# Tuning a minibinder against a Sphingomonas response regulator

The target was a DNA-binding NarL/FixJ family response regulator from Sphingomonas, possibly a single domain of it.

Target sequence: MTELTLKGCSILVVEDEYLLAEELSAALAAESVQVVGPAATVEQGTAFLRDTPRLNGAILDVNLRGEPVFDLADMLAEQGVPFMFTTGYDASIIPDRFTHVARYEKPLRMSQIIKTMGQLSYDMKV

Starting binder: SVDVKKLAKELLEYARKYAGKVGKEETAIRKSEPNRAAIELAQEMSPEEREFMKSVMREVLEIL

Modelled complex:
Amino acid sequence: MTELTLKGCSILVVEDEYLLAEELSAALAAESVQVVGPAATVEQGTAFLRDTPRLNGAILDVNLRGEPVFDLADMLAEQGVPFMFTTGYDASIIPDRFTHVARYEKPLRMSQIIKTMGQLSYDMKV
Amino acid sequence: SVDVKKLAKELLEYARKYAGKVGKEETAIRKSEPNRAAIELAQEMSPEEREFMKSVMREVLEIL
Repeated sequence: MTELTLKGCSILVVEDEYLLAEELSAALAAESVQVVGPAATVEQGTAFLRDTPRLNGAILDVNLRGEPVFDLADMLAEQGVPFMFTTGYDASIIPDRFTHVARYEKPLRMSQIIKTMGQLSYDMKV
Repeated sequence: SVDVKKLAKELLEYARKYAGKVGKEETAIRKSEPNRAAIELAQEMSPEEREFMKSVMREVLEIL
């Protein structure tokens, strides 16, 4: 039986809406995750990725205002860090290279986010 | 409460000053600048302070 747990994982949150960023952070912290960030910009997210030697996952807002989050996603993929996308009201075009990446439309259900990150983080631990 | 509304206005003034320091017009400050400022400030806050900041941010969004 596979055990899915986030306890002890470090997860980067990139989200530029404060209330949502705090809701995500609180949900992850309730699972004993070390939340990295939240980062409100791609630049902040990149700095956190650089400064966190063992990042276990990331949650990336596709609708980060004015910045393409996909460059950060490329960096995460290059380093083998699993991640998922969240999307806003507008249909966002996610590049074909990420079509296999989990994505969830806002408004988010935190239990679903936790479950998905648990599955992604387990794959990294194995 | 009155404290929450006061702090919401102070956060908006702080966000306006930040935008001015980077050369942005005051009218370019919308919901994104207060949200970004709050995220940066919250990184050094306790859990209690973050809960209070949620109340502040709800007031900020009503002002805007």

All structures and binding outcomes here came from computation, and none was measured.

## Helix 2 and its neighbors on helix 3

Round 1 made R36→N and A38→P in the binder, and the pair was expected to hurt. R36 had rested on target A40 and T41, and A38 on target Y18. The variant could not be placed reliably, perhaps because proline, which lacks a backbone NH, disturbed helix 2.

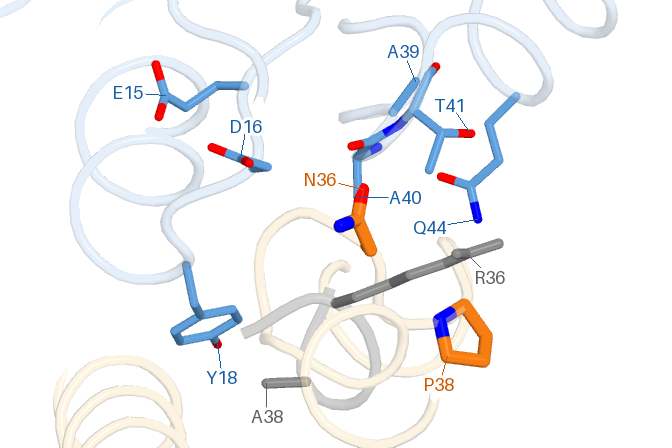
R36→N and A38→P overlaid on the parent's pose near target Y18, A40 and T41, with old side chains gray, new ones orange and target residues blue. These views use one predicted model apiece and draw its polar contacts as dashes; some don't hold up in repeat predictions, and the text doesn't count them.

Round 2 combined K5→L, S32→A and Q43→H, and came out far ahead in the prediction. Binder position 5 made no lasting contact, while A32 settled against target R65, which serine had only grazed. Q43 had hydrogen-bonded to the target's P38 backbone and leaned on its F48, whereas histidine merely brushed target G37, Q44 and F48. Binder I39 and K54 gained contacts as R36 and E40 lost some, so the contacts offered no simple explanation for so large a gain. This became the parent, the design on which further substitutions were made.

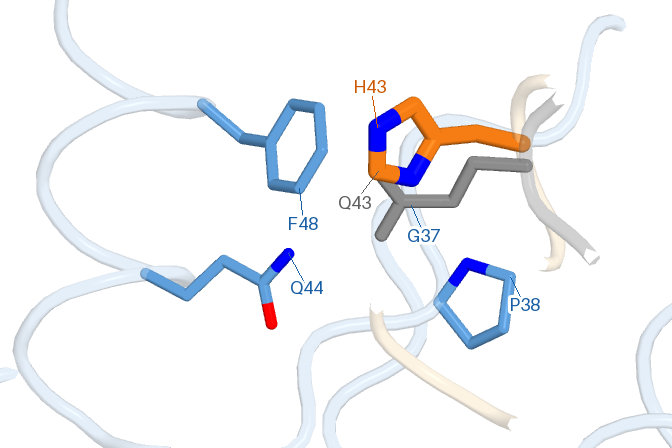
Q43→H beside target G37, P38, Q44 and F48.

With E40→D and M57→S, round 3 was predicted to bind far more weakly and gave no dependable pose. Binder E40 had only skimmed target Q44, but M57 had covered target Y18 and L19. A small, polar serine probably left that hydrophobic patch exposed.

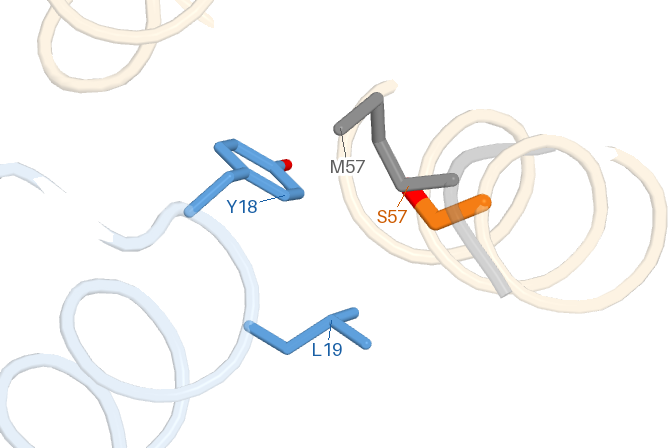
M57→S overlaid on the parent's pose beside target Y18 and L19.

Round 4 tried A28→K and I29→A, which left the prediction about level, so the parent stayed. Both binder positions had been in glancing contact with target R65. A29 still was, and K28 brushed target N63 instead, suggesting a rim that contributed little.

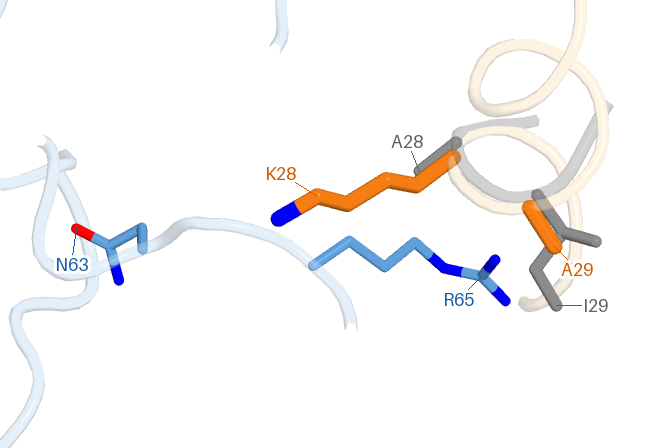
A28→K and I29→A near target N63 and R65.

## Around target Y18 and P38

In round 5, N35→D, I39→P and L61→V were expected to hurt badly. Binder N35 had sat against target E17 and hydrogen-bonded to the target's Y18 backbone. I39 had nestled among target D16, E17, Y18, A21, P38, A39 and A40, and L61 had met target L19. No trustworthy pose remained. Placing a negative charge beside target E17 and a proline in the middle of the binding helix were both plausible causes.

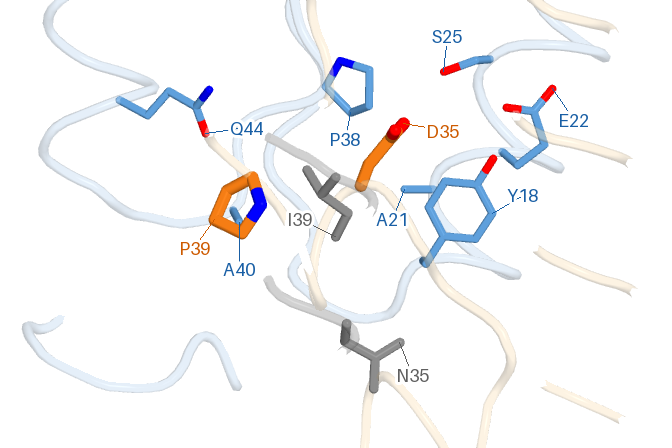
I39→P and N35→D overlaid on the parent's pose near target Y18, A21, P38 and A40.

Round 6 brought A28→E, H43→W and M57→W, and fell far behind in the prediction, with no clear binding arrangement. Of these binder residues, only M57 had been firmly engaged, on target Y18 and L19. Tryptophan may have been too bulky there, though the round did not isolate it.

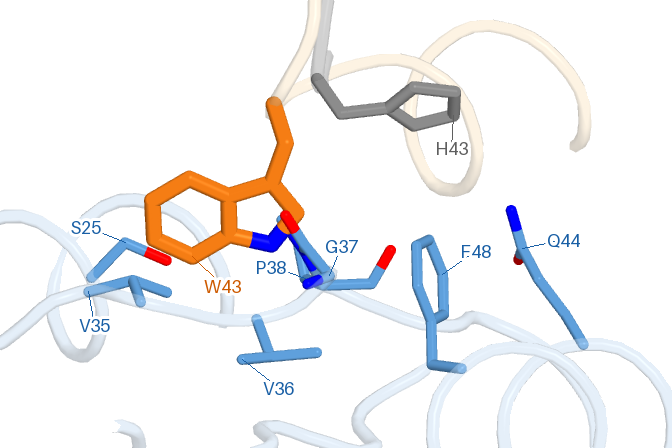
H43→W overlaid on the parent's pose near target G37, P38, Q44 and F48.

R36→S, K54→P and R58→S, in round 7, were predicted to weaken binding greatly, and the pose became uncertain. Binder R36 had been only loosely involved, but K54 had lain against target L19 and E22, and R58 against that same leucine. Lysine and arginine can cover hydrophobic residues with their long carbon stems. Losing those stems, while putting proline into helix 3, was the likely cost.

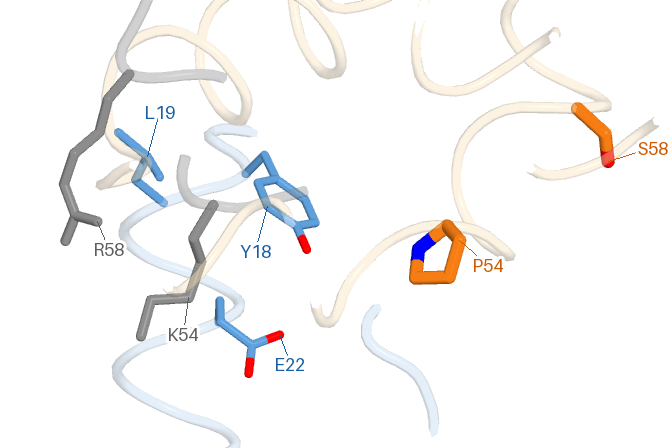
K54→P and R58→S overlaid on the parent's pose beside target Y18, L19 and E22.

Round 8 paired P34→A with A42→W and was predicted to bind more tightly, becoming the new parent. Binder A42 had reached only target P38, while tryptophan also spread over target Y18, E22 and S25. Meanwhile binder R50 lost its salt bridge to target E22, and binder E51 came near that like charge. The extra packing may have outweighed these costs. Alternatively, removing proline may have steadied helix 2, although position 34 had no regular target contact.

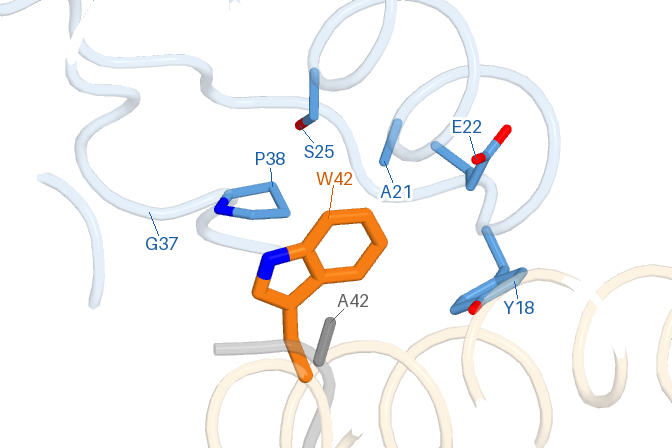
A42→W against target Y18, E22, S25 and P38.

Round 9 introduced A32→L, A38→E and E51→D, which were expected to hurt severely and left the binder without a convincing placement. The two alanines had fitted against target R65 and Y18, respectively, and larger side chains may have crowded those spots. Aspartate at binder position 51 also preserved the negative charge that had sat near target E22.

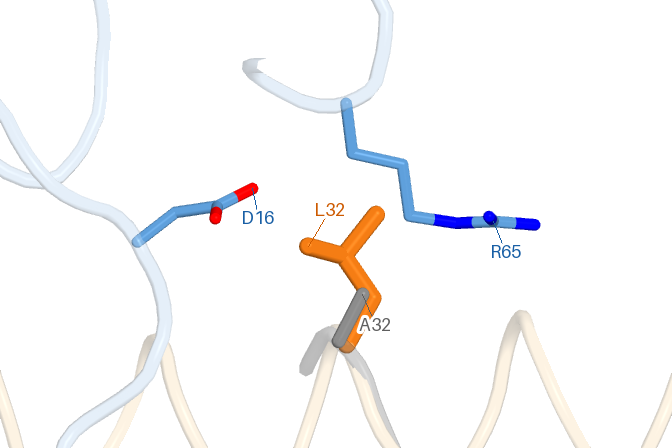
A32→L overlaid on the parent's pose near target D16 and R65.

For round 10, I29→M, A38→R and I39→R came out far behind in the prediction, again with no reliable pose. Binder I29 had been peripheral, but A38 and I39 had both pressed on target Y18. Despite the acidic target residues nearby, arginines were probably too long and too costly to bury there.

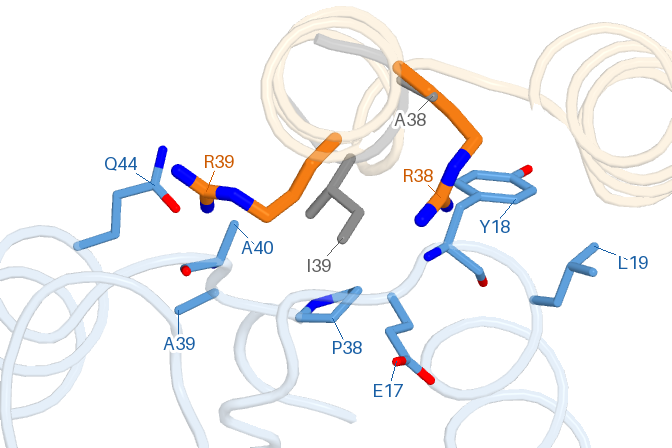
I39→R and A38→R overlaid on the parent's pose near target E17, Y18, P38 and A40.

Round 11 made E13→D, I39→V and W42→A, and was predicted to bind much more tightly. Binder position 13 stayed off the interface. V39 kept isoleucine's contacts with target D16, Y18, P38 and A40 but let go of target A21, and A42 again touched only target P38. Binder R50 regained its salt bridge to target E22 as binder K54 lost its own, E51 no longer crowded that charge, and the backbone of binder E40 hydrogen-bonded to target Q44. The smaller side chains may together have let helix 2 seat better. All three substitutions were carried forward.

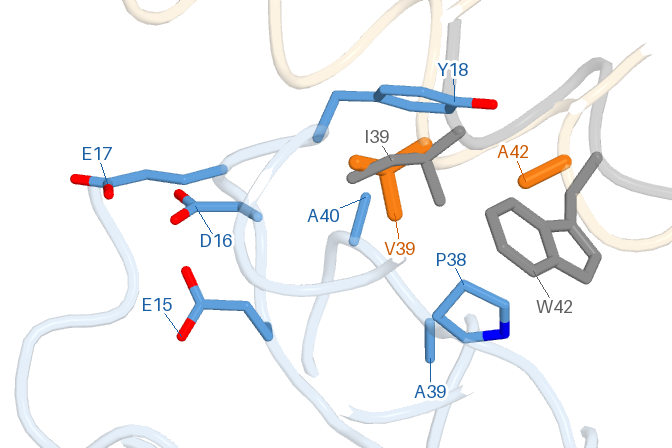
I39→V and W42→A near target D16, Y18, P38 and A40.

## From target F48 to E22

Round 12 tested E40→L, H43→W and M57→V, with essentially no change in predicted binding, and the parent was retained. Binder L40 kept the hydrogen bond to target Q44, which used its backbone, and added packing on target A40. W43 held on to target F48 and reached G37, while V57 still met target Y18. Tryptophan was thus tolerated at 43 here, making it a less likely culprit in round 6.

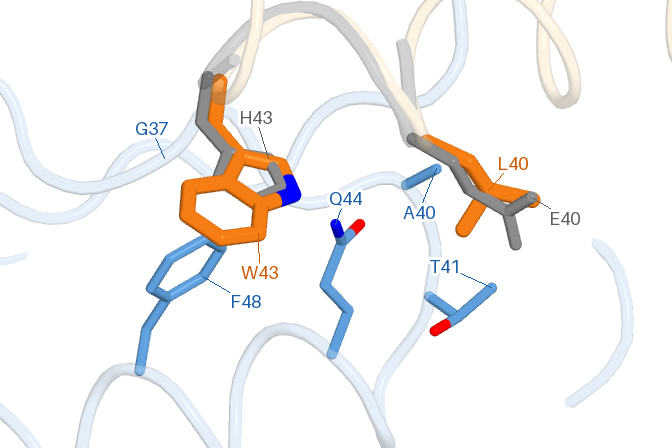
E40→L and H43→W near target G37, A40, Q44 and F48.

A28→D and R50→W were expected to hurt greatly in round 13, where no credible pose emerged. Binder A28 had hardly touched the target. R50 had hydrogen-bonded through its backbone to target Y18 and both packed and paired its charge with target E22. A bulky, neutral ring could not form that salt bridge, which probably contributed.

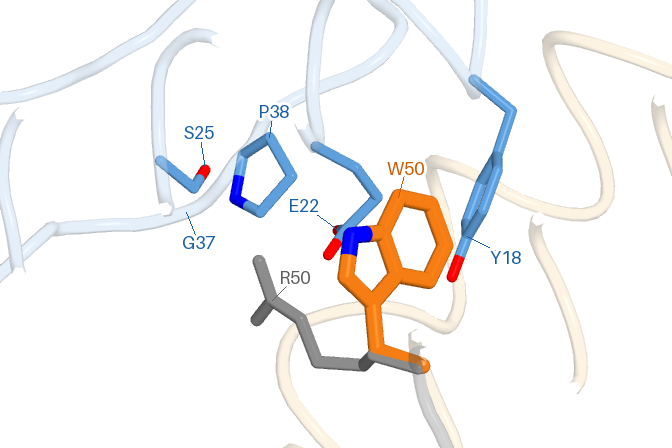
R50→W overlaid on the parent's pose near target Y18, E22 and S25.

Round 14, with V39→A and R58→Y, landed far behind in the prediction. Binder A39 still touched target D16 and Y18 but fell short of target P38 and A40. Tyrosine kept arginine's contact with target L19, though binder K54 slipped off target E22. Underfilling the space at position 39 seemed the likelier cause.

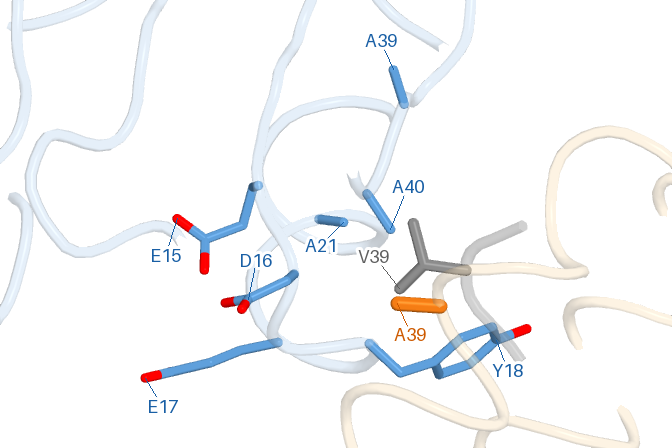
V39→A near target D16, Y18 and A40.

Round 15 combined A32→D, V39→I and M53→F, and was predicted to bind more weakly. Binder D32 added a salt bridge to target R65, I39 reached target A21 again, and F53 stayed on target Y18 as methionine had. However, binder E40 lost its bond to target Q44, and A42 left target P38. Larger side chains may have shifted the helix, and the new salt bridge did not make up the difference.

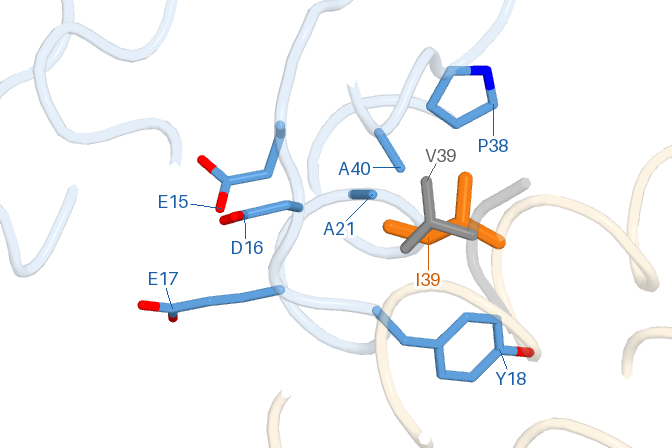
V39→I among target D16, Y18, A21, P38 and A40.

## The two helices flanking target Y18

In round 16, E40→P, M53→R and K54→E were expected to hurt heavily, and the binder's placement was unreliable. M53 had packed against target Y18, K54 against target Y18, L19 and E22, and E40's backbone had bonded to target Q44. A helix proline, a buried arginine and repulsion from target E22 were all reasonable suspects.

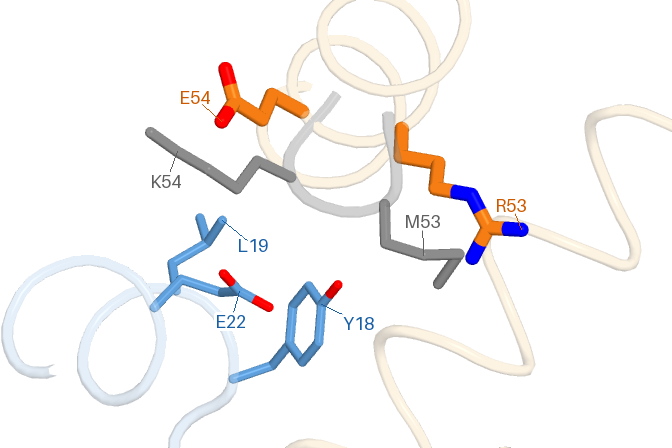
K54→E and M53→R beside target Y18, L19 and E22.

Round 17 made A32→P, A38→S and K54→G, giving much weaker predicted binding and no settled pose. The binder alanines had rested on target R65 and Y18, and glycine removed the side chain spanning target Y18, L19 and E22. Proline and glycine may also have destabilized both contacting helices.

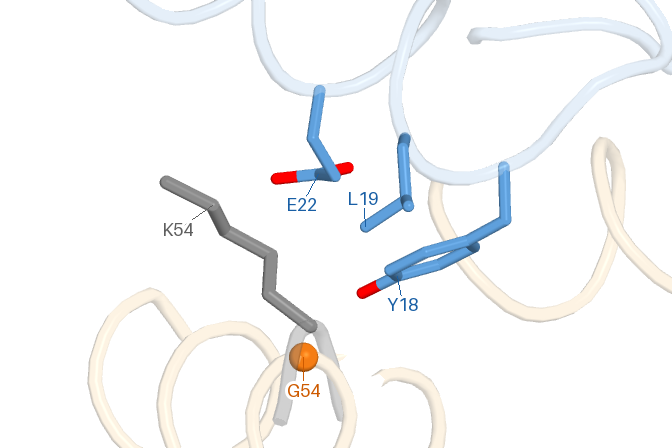
K54→G overlaid on the parent's pose beside target Y18, L19 and E22.

A38→G and H43→Q put round 18 far behind in the prediction. Without its methyl group, binder position 38 scarcely reached target Y18, and the bond from binder E40 to target Q44 disappeared. Glutamine still met target F48 as histidine had. The contacts pointed toward the glycine, but Q43→H had been part of round 2's gain, so reversing it may also have mattered.

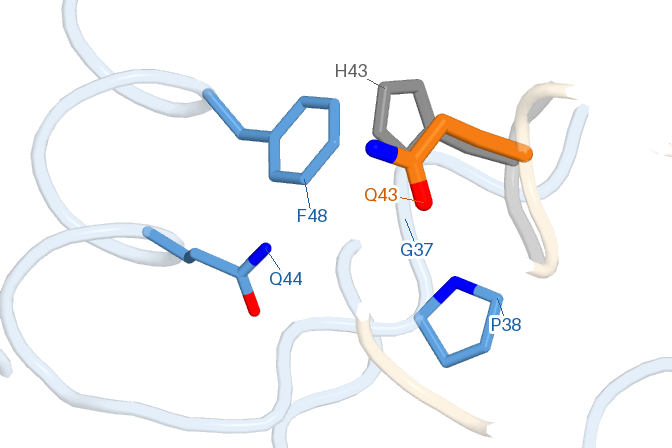
H43→Q beside target G37, P38, Q44 and F48.

Round 19 tried A42→Y and R58→F, which were expected to hurt. Binder Y42 extended from target P38 onto Y18, E22 and S25, while F58 only grazed target L19, where arginine had packed. As with tryptophan in round 8, binder R50 lost its salt bridge and E51 approached target E22. An aromatic at 42 therefore appeared to trade charge pairing for packing, with the net result perhaps depending on the accompanying residues.

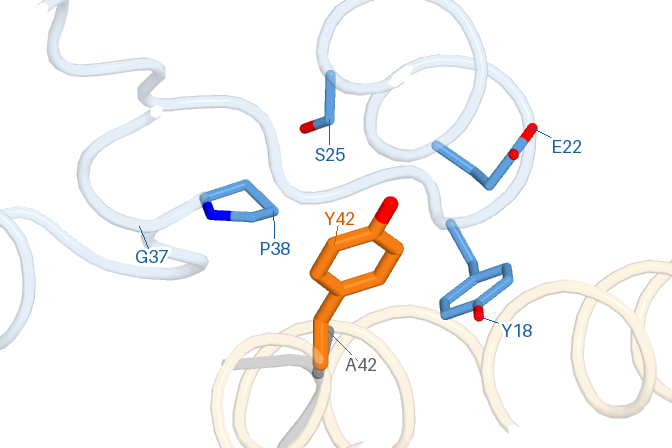
A42→Y against target Y18, E22, S25 and P38.

## The interface as a whole

The best design was the one from round 11: SVDVLKLAKELLDYARKYAGKVGKEETAIRKAEANRAAVELAHEMSPEEREFMKSVMREVLEIL

It carried K5→L, E13→D, S32→A, P34→A, I39→V and Q43→H. Its interface was modelled with confidence, and it was predicted to bind far more tightly than the starting binder.

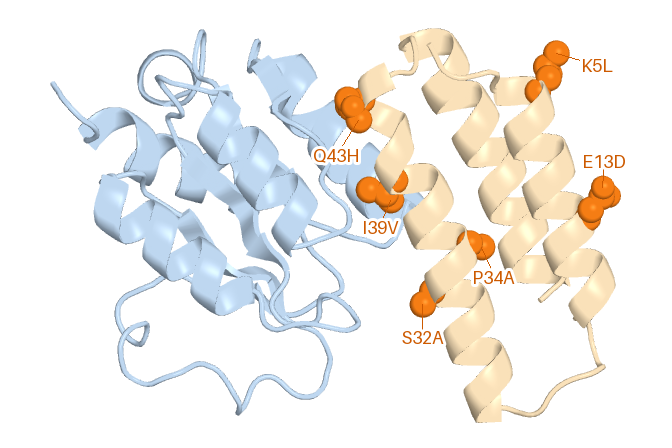
The final complex, with the target pale blue, the binder pale orange and side chains that differ from the start as orange spheres.

Every round changed several residues, so preferences at single positions remained inferences. The predictions favored surrounding target Y18 with a compact helix 2 face: asparagine at binder position 35 for the hydrogen bond, alanine at 38 and 42, and valine at 39, where alanine seemed too small and isoleucine less well fitted. On helix 3, they favored hydrophobic residues at 53 and 57 against target Y18, arginine at 50 paired with target E22, and the long stems of K54 and R58 over target L19. At the edges, binder A32 met target R65 and H43 met target F48, while leucine at 40, tryptophan at 43 and valine at 57 were tolerated together.

The predictions went against designs that put proline or glycine into the contacting helices, placed charges at binder positions 38, 39 or 53, or introduced acidic side chains facing target E17 or E22. Overall, they favored a snug fit around target Y18 with the salt bridge from binder R50 intact.